Antibody variants against human acetyl-coenzyme A thioesterase

The target is human acetyl-coenzyme A thioesterase (ACOT12), with the sequence: CIHWDISKQASLSDSNVEALKKLAAKRGWEVTSTVEKIKIYTLEEHDVLSVWVEKHVGSPAHLAYRLLSDFTKRPLWDPHFVSCEVIDWVSEDDQLYHITCPILNDDKPKDLVVLVSRRKPLKDGNTYTVAVKSVILPSVPPSPQYIRSEIICAGFLIHAIDSNSCIVSYFNHMSASILPYFAGNLGGWSKSIEETAASCIQFLENPPDD

The starting antibody Fv, numbered sequentially along each chain, is: VH: EVQLVESGAEVKKPGSSVKVSCKASGYTFGWYDISWVRQAPGQGLEWMGSIIPMYEIANYAQKFQGRVTITADESTSTAYMELSSLRSEDTAVYYCARDTRDSSGYDAFDIWGQGTTVTVSS VL: QSALTQPASVSGSLGQSVTISCTGTSSDVGGYKIVHWYQQHPGKAPNLMIYDVSKRPGVSNRFSGSKSGNTASLTISGLQAEDEADYYCQSPTSSDTDVFGGGTKLTVL

Predicted starting complex, target first:
């Protein structure tokens, strides 16, 4: 886990985005589910499981990007997030968030401190990026209320299809210790991921009023 | 109907560069990856790298890192591979191949170009 | 540096069956990893025959793929003269360098 250092903000931001792109570019992704507008892939490497959820969304890419890069809205559609609060508006493209999660199999809920780094397409490109990585921030140390957890690499790649539709791909690189949600060793996991993806689509196609 | 058509054969001197094009037709270019695979005379297939046009990301085999550049142009449905600092060992047939990330073929090379012969000689 | 090992050559008589092996590790062949098979005639581009353990549509039923442990196998039954070619296995999950096996030359006697 990387220590947050404002003097290195630009390099940490670029590193966050690059990590997401490298995850997306990995070979050997295997389809585990295909339903209507949603395709779910997994990639198993040693003790690490990665997930790729591809969603076909009837919403402009720039709107999906704005909505998904604002993590304060994440709990409106993602049941894995209880609260997402901005710690610091570092720049136009980078924000620090404190995230809390529901109790699962542990006595305490988990929390996260993350850097969210976002990028609009280059002049001739069609892809928006929202990258997420945990950082160590001394001003928000672990507290006894939560189990401080870590996102190694996660985020969205959003590709414009036309003026009114896009493909939203979610990636998450996680340790095997998060098996109950993603590995398929426990029944119902792919269904939970499908339901979360469907909620994401509904949110993006029917966003709340401001 | 689905085709990948590569540029013509090239003869190059050591130390120069070569850029091979691969024009796709009959399918939506941005939805599939393009990989480059070479084959030296009498030898096996060697993967060089790929490009994911949808995400604008190229990935390279470690052996070629620093010498190969793979790009794509969605507006012309064309991928390019440039190999620099050529040596005689780079004499080979260079293929482009389509790779799919959908349910029909997970990273399989389902459509191949006809191959481009690059000869490096003094 | 190839992680996938194929025999350099195999041979079989017309009408018989032959099996070509592709041996790797748990990180490229074993478990849930995907292995593909390509046929290449002299002077031609490779042609995808088997993706994972499934026959590509349009490929003869004489070709079949299978996996056991860290070994994938291509079986060609009812050998015909046109089956004489080079055959390559490929693992897209190999993280090192080469995604292809070294190739196997099939000779039909």
């Amino acid at each position: 886990c990387i220590h947050w250092d404002i003097s290195k903000q630009a390099s940490l931001s670029d590193s966050n985005v690059e990590a997401l792109k490298k995850l997306a570019a990995k070979r050997g992704w295997e389809v585990t589910s295909t339903v209507e507008k949603i395709k779910i892939y997994t990639l198993e490497e040693h003790d690490v499981l990665s997930v790729w959820v591809e969603k076909h969304v009837g919403s402009p890419a720039h709107l999906a990007y704005r909505l998904l890069s604002d993590f304060t809205k994440r709990p409106l559609w993602d049941p894995h997030f209880v609260s997402c609060e901005v710690i610091d508006w570092v720049s136009e493209d980078d924000q620090l968030y404190h995230i809390t999660c529901p109790i699962l199999n542990d006595d305490k809920p988990k929390d996260l401190v993350v850097l969210v780094s976002r990028r609009k397409p280059l002049k001739d490109g069609n892809t928006y990026t929202v990258a997420v990585k945990s950082v160590i921030l001394p001003s928000v140390p672990p507290s006894p209320q939560y189990i401080r957890s870590e996102i190694i690499c996660a985020g969205f790649l959003i590709h414009a299809i036309d003026s009114n539709s896009c493909i939203v791909s979610y990636f998450n690189h996680m340790s095997a210790s998060i098996l109950p949600y993603f590995a398929g060793n426990l029944g119902g996991w792919s269904k939970s991921i499908e339901e979360t993806a469907a909620s994401c689509i509904q949110f993006l196609e029917n966003p709340p009023d401001d | 109907e689905v085709q990948l058509v590569e540029s013509g054969a090239e003869v190059k001197k050591p130390g120069s560069s070569v850029k091979v094009s691969c024009k796709a037709s009959g399918y939506t270019f941005g939805w599939y990856d393009i990989s480059w695979v070479r084959q030296a005379p009498g030898q096996g297939l060697e993967w060089m790298g790929s490009i994911i046009p949808m995400y604008e990301i190229a990935n390279y085999a470690q052996k070629f890192q620093g010498r190969v550049t793979i790009t794509a142009d969605e507006s012309t449905s064309t991928a390019y591979m440039e190999l620099s600092s050529l040596r005689s060992e780079d004499t080979a047939v260079y293929y482009c191949a389509r790779d799919t990330r959908d349910s029909s073929g997970y990273d399989a090379f389902d459509i191949w170009g006809q191959g481009t012969t690059v000869t490096v000689s003094s | 540096q190839s992680a996938l090992t194929q025999p350099a050559s195999v041979s079989g008589s017309l009408g018989q069956s032959v099996t070509i092996s592709c041996t790797g590790t748990s990180s490229d062949v074993g478990g849930y990893k995907i292995v593909h098979w390509y046929q290449q005639h002299p002077g031609k581009a490779p042609n995808l025959m088997i993706y994972d353990v499934s026959k590509r549509p349009g490929v003869s039923n004489r070709f079949s793929g299978s996996k056991s442990g860290n070994t994938a196998s291509l079986t060609i039954s009812g050998l015909q003269a046109e089956d004489e070619a080079d055959y390559y296995c490929q693992s897209p999950t190999s993280s090192d360098t080469d995604v292809f096996g070294g190739g196997t030359k099939l000779t039909v006697l």

All structures and binding effects described here are computed predictions, not measurements.

The first design, heavy Tyr55 to Trp in CDR-H2, leaves the predicted hold on the target about as it was. Neither version can be placed on the target with confidence, so there are no contacts to compare. The starting Fv remains the parent sequence, the best so far and the basis for the next design.

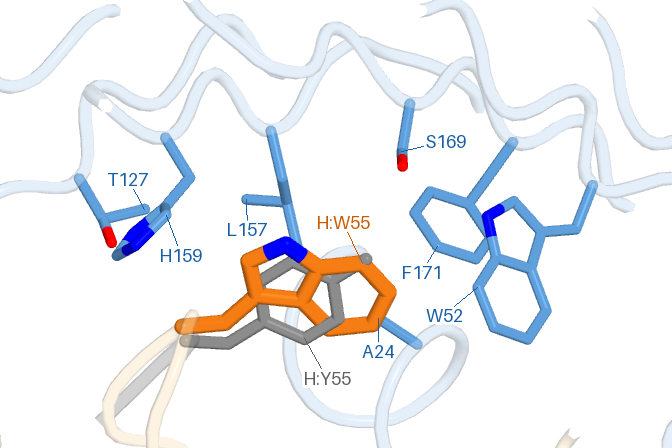
Heavy Tyr55 to Trp is shown near target Trp52, Leu157 and Phe171, with the old side chain gray, the new one orange and target residues blue. Throughout, dashed lines are the polar contacts of just the one model drawn; the text follows the consensus of the predictions, so the two can differ.

For predicted binding, heavy Tyr55 to Phe is highly beneficial. The antibody now takes a defined position, with the ring packed against target Ala24, Trp52, Leu157, Ser169 and Phe171. This largely hydrophobic pocket probably accommodates a plain phenyl ring more easily than the hydroxyl of Tyr or the bulk of Trp. The mutation enters the parent sequence.

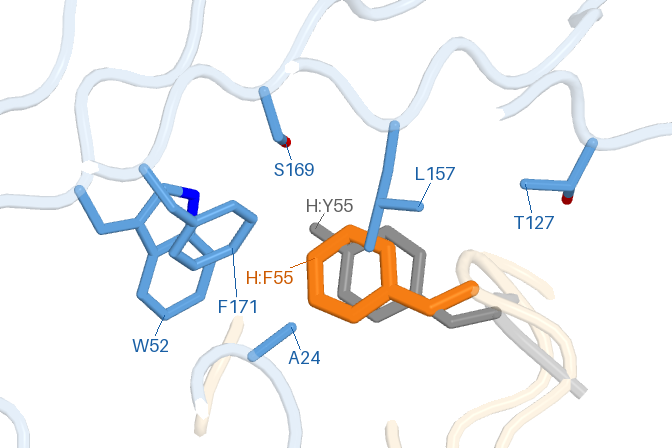
Heavy Tyr55 to Phe is shown with target Ala24, Trp52, Leu157 and Phe171.

The modeled complex suggests that heavy Phe109 to Trp, in CDR-H3, loosens binding. Either ring rests against target Arg27, but the backbone of heavy Asp107 loses its hydrogen bond to that arginine. The larger ring may disturb this arrangement at a cost that new contacts, including a salt bridge from heavy Asp102 to target Lys39, do not repay. Phe is retained.

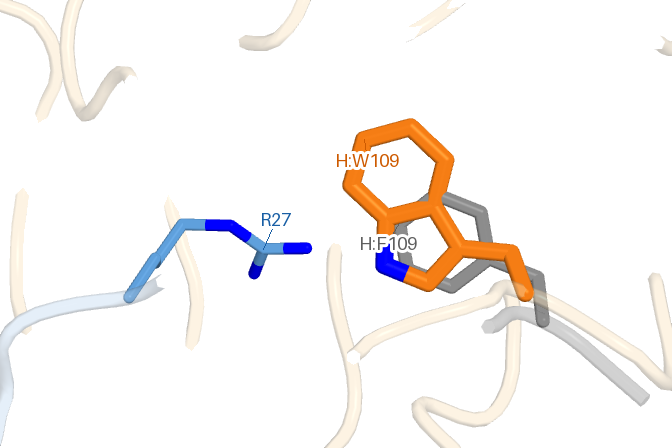
Heavy Phe109 to Trp is shown with target Arg27.

Introduced into CDR-H2, heavy Met54 to Glu compromises the predicted affinity. Met packs against target His159 and Ile167, whereas Glu lies against target Gly125 and hydrogen bonds to Asn126 and Thr127. The antibody shifts, and heavy Phe55 loses contact with target Ala24, Trp52 and Ser169. A charge seems poorly suited to the site that Met fills, and the mutation is dropped.

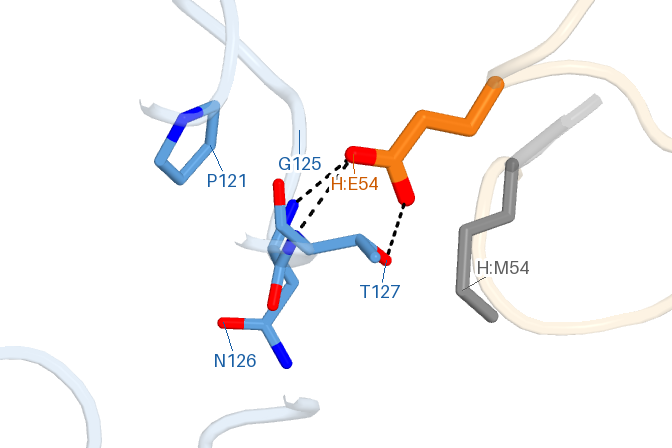
Heavy Met54 to Glu is shown with target Gly125, Asn126 and Thr127, the old binder superimposed on the new pose.

Heavy Gly30 to Asn, in CDR-H1, leaves the modeled hold much like that of the parent sequence. Gly makes no stable contact, while Asn hydrogen bonds to target His159. Other polar contacts appear, but heavy Arg101 loses its bond to the backbone of target Ala24. The gains and losses may cancel, and Asn is not adopted.

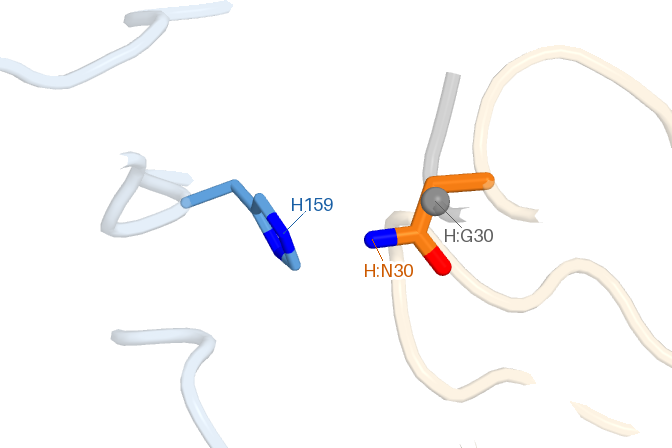
Heavy Gly30 to Asn is shown with target His159.

For binding to the target, heavy Gly30 to Ser is predicted to be beneficial. Ser only grazes target His159, while heavy Glu56 gains packing against target Asn126 and a bond to the backbone of Thr127. The Asn design also has that bond, so the contacts do not fully explain the advantage. Ser joins the parent sequence.

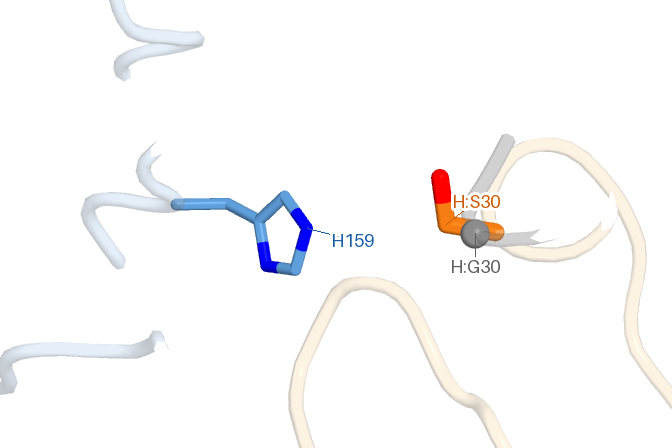
Heavy Gly30 to Ser is shown with target His159.

The model suggests that heavy Phe55 to His together with heavy Asp107 to Thr greatly loosens binding. His contacts target Thr127, Leu157 and His159, giving up most of the hydrophobic pocket, and neighboring heavy Glu56 loses contacts with target Gly125 and Asn126. In CDR-H3, Thr still packs against target Arg27 but lacks the charge of Asp and its bond to the backbone of target Gly28. Either mutation could be responsible, and neither is kept.

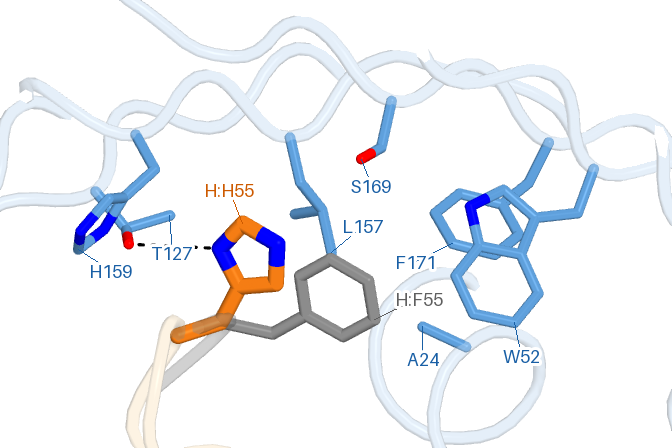
Heavy Phe55 to His is shown with target Trp52, Thr127, Leu157 and His159.

Placed in CDR-H3, heavy Arg101 to Tyr severely compromises the expected affinity. In the parent sequence Arg lies against target Trp52, and with Tyr no reliable binding position emerges. A flexible, positively charged side chain may suit that aromatic neighbor better, although so uncertain a structure cannot establish the cause. Arg stays.

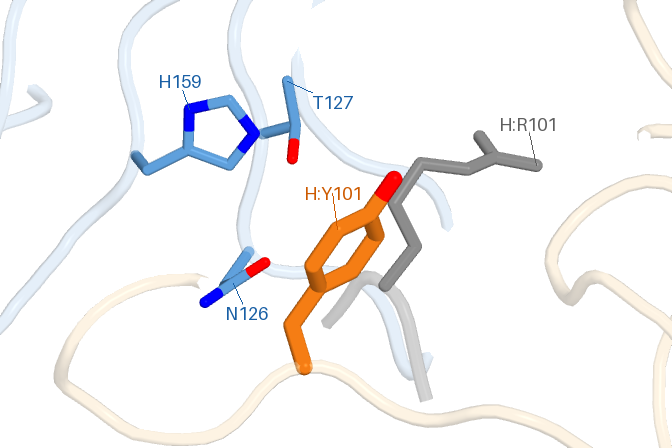
Heavy Arg101 to Tyr is shown with target Asn126, Thr127 and His159, the old binder superimposed on the new pose.

Heavy Ser35 to Ala, Glu56 to Tyr and Gly105 to Phe together leave the predicted hold looser. Glu packs along the target loop from Gly125 to Thr127 and hydrogen bonds to its backbone, whereas Tyr touches target Leu122 instead. The other two positions lose only marginal contacts. Loss of the loop bonds is thus a plausible cause, though it is not tested alone, and the parent sequence stands.

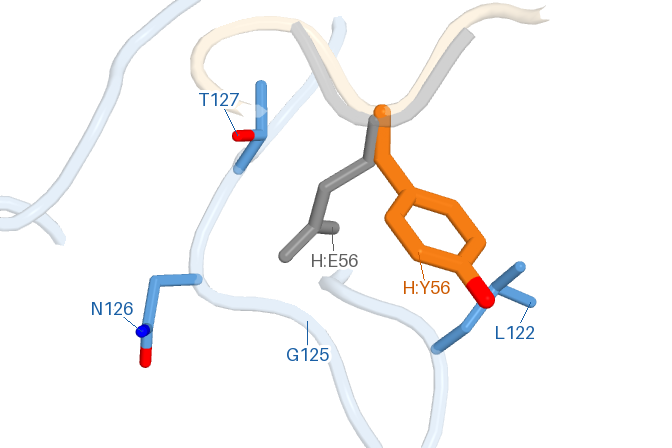
Heavy Glu56 to Tyr is shown with target Leu122, Gly125, Asn126 and Thr127.

For predicted binding, the combination of heavy Phe55 to Leu, heavy Glu56 to Asn and light Thr93 to Leu is strongly detrimental. The antibody no longer has a dependable placement. Light Thr93 only brushes target Arg27 in the parent sequence, so the likelier cause lies with the heavy mutations, which alter the pocket and loop contacts at once. All three are discarded.

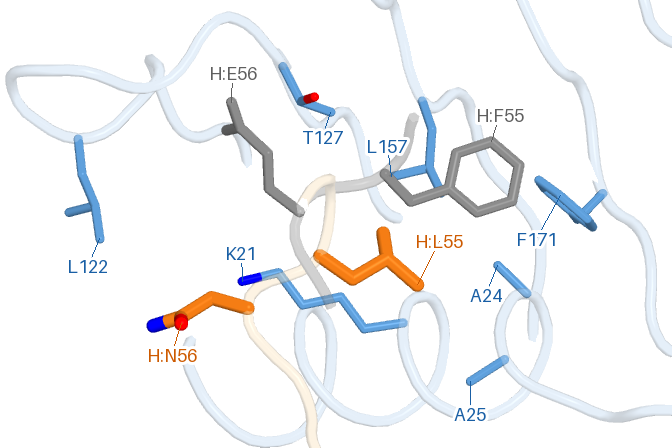
Heavy Phe55 to Leu and Glu56 to Asn are shown with target Ala24, Thr127, Leu157 and Phe171.

The modeled complex suggests that heavy Glu56 to Asp, light Ile34 to Tyr and light Pro92 to Trp together tighten binding greatly. The shorter Asp keeps the bonds to the backbone of target Asn126 and Thr127 and adds one to the Thr127 side chain. In CDR-L1, Tyr hydrogen bonds to target Glu30, where Ile has no lasting contact. In CDR-L3, Trp packs against target Arg27 and Gly28, a loop that Pro scarcely reaches, and light Asp96 gains a salt bridge to target Lys26. Fuller engagement of the light chain probably contributes, but the credit cannot be divided. All three enter the parent sequence.

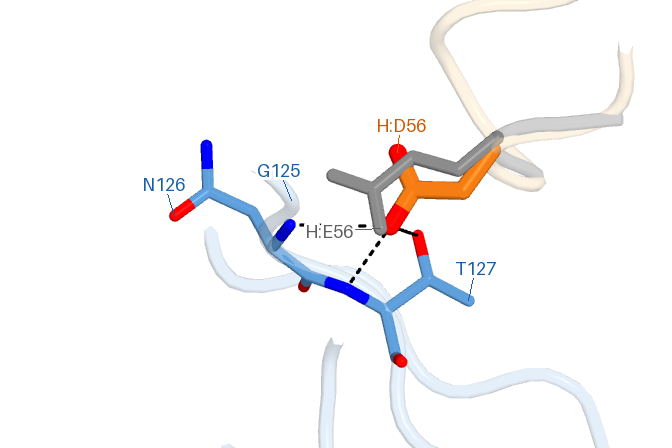
Heavy Glu56 to Asp is shown with target Gly125, Asn126 and Thr127.

Introduced into this parent sequence, heavy Met54 to Asn lowers the computed affinity. Its backbone still bonds to target Thr127 and His159, but packing against His159 and Ile167 disappears. As with Glu, a polar group appears to be a poor substitute for a hydrophobic one here, and Met is retained.

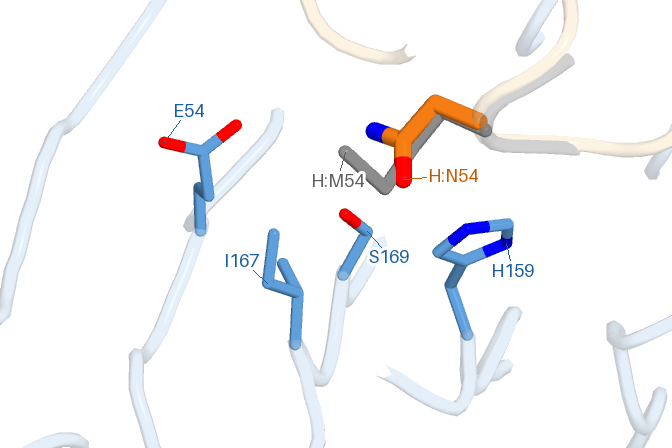
Heavy Met54 to Asn is shown with target His159 and Ile167.

Heavy Ser103 to Tyr, in CDR-H3, leaves the predicted hold essentially unchanged. Ser hardly meets target Val31, while Tyr packs against target Trp29, Tyr41 and Trp52. However, heavy Arg101 loses its own contact with Trp52, and light Asp96 comes near the like charge of target Glu45. These changes may offset the added packing, and the mutation is not carried forward.

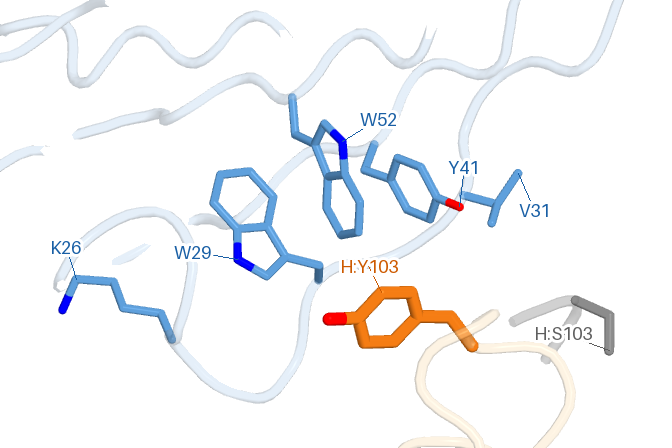
Heavy Ser103 to Tyr is shown with target Trp29, Tyr41 and Trp52, the old binder superimposed on the new pose.

For predicted binding, heavy Ser30 to Tyr, heavy Met54 to Leu and light Asp96 to Tyr are together slightly beneficial. Leu preserves the backbone bonds and packing against target His159 but gives up target Ile167, which heavy Tyr30 now reaches. Light Tyr96 trades the salt bridge to target Lys26 for packing and a hydrogen bond with target Glu45, while light Lys33 gains a salt bridge to target Glu30. Such exchanges may explain why the shared gain is small. All three are kept.

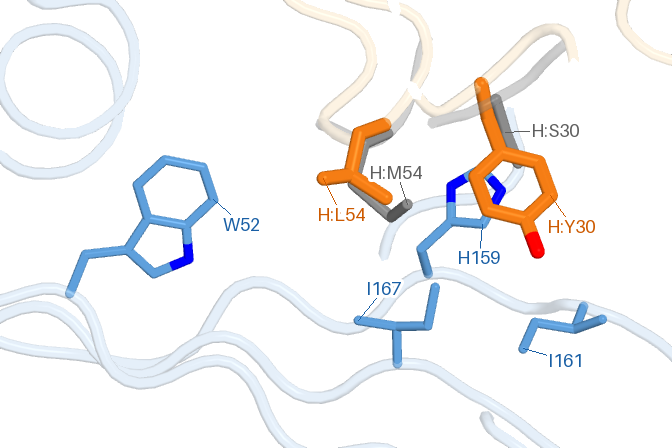
Heavy Met54 to Leu and Ser30 to Tyr are shown with target His159, Ile161 and Ile167.

This last design is the best overall and is predicted to bind far better than the starting Fv: VH: EVQLVESGAEVKKPGSSVKVSCKASGYTFYWYDISWVRQAPGQGLEWMGSIIPLFDIANYAQKFQGRVTITADESTSTAYMELSSLRSEDTAVYYCARDTRDSSGYDAFDIWGQGTTVTVSS VL: QSALTQPASVSGSLGQSVTISCTGTSSDVGGYKYVHWYQQHPGKAPNLMIYDVSKRPGVSNRFSGSKSGNTASLTISGLQAEDEADYYCQSWTSSYTDVFGGGTKLTVL

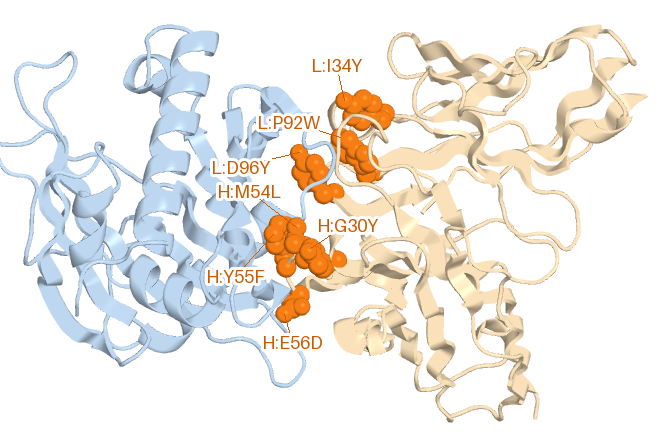
The final complex is shown with the target pale blue, the binder pale orange and side chains that differ from the start as orange spheres.

The predictions favor, most clearly, Phe at heavy position 55, seated among target Trp52, Leu157 and Phe171. Beside it they favor a hydrophobic Met or Leu at heavy 54, against target His159, and an acidic residue at heavy 56 that bonds to target Asn126 and Thr127. They also favor keeping heavy Arg101 and having Ser, or Tyr in combination, at heavy 30. In the best model, target Arg27 forms salt bridges with heavy Asp99, heavy Asp107 and light Asp98 and packs against light Trp92 and Tyr96, while light Lys33 and Tyr34 engage target Glu30. Support for the mutations in the light chain and at heavy 56 comes only from combined designs.

In the heavy chain, the predictions disfavor Tyr or Trp at 55, Glu or Asn at 54, Tyr at 101 and Trp at 109. Less certainly, they disfavor His or Leu at 55 and Tyr or Asn at 56. Added contacts alone do not ensure better predicted binding, particularly when existing ones are lost in exchange.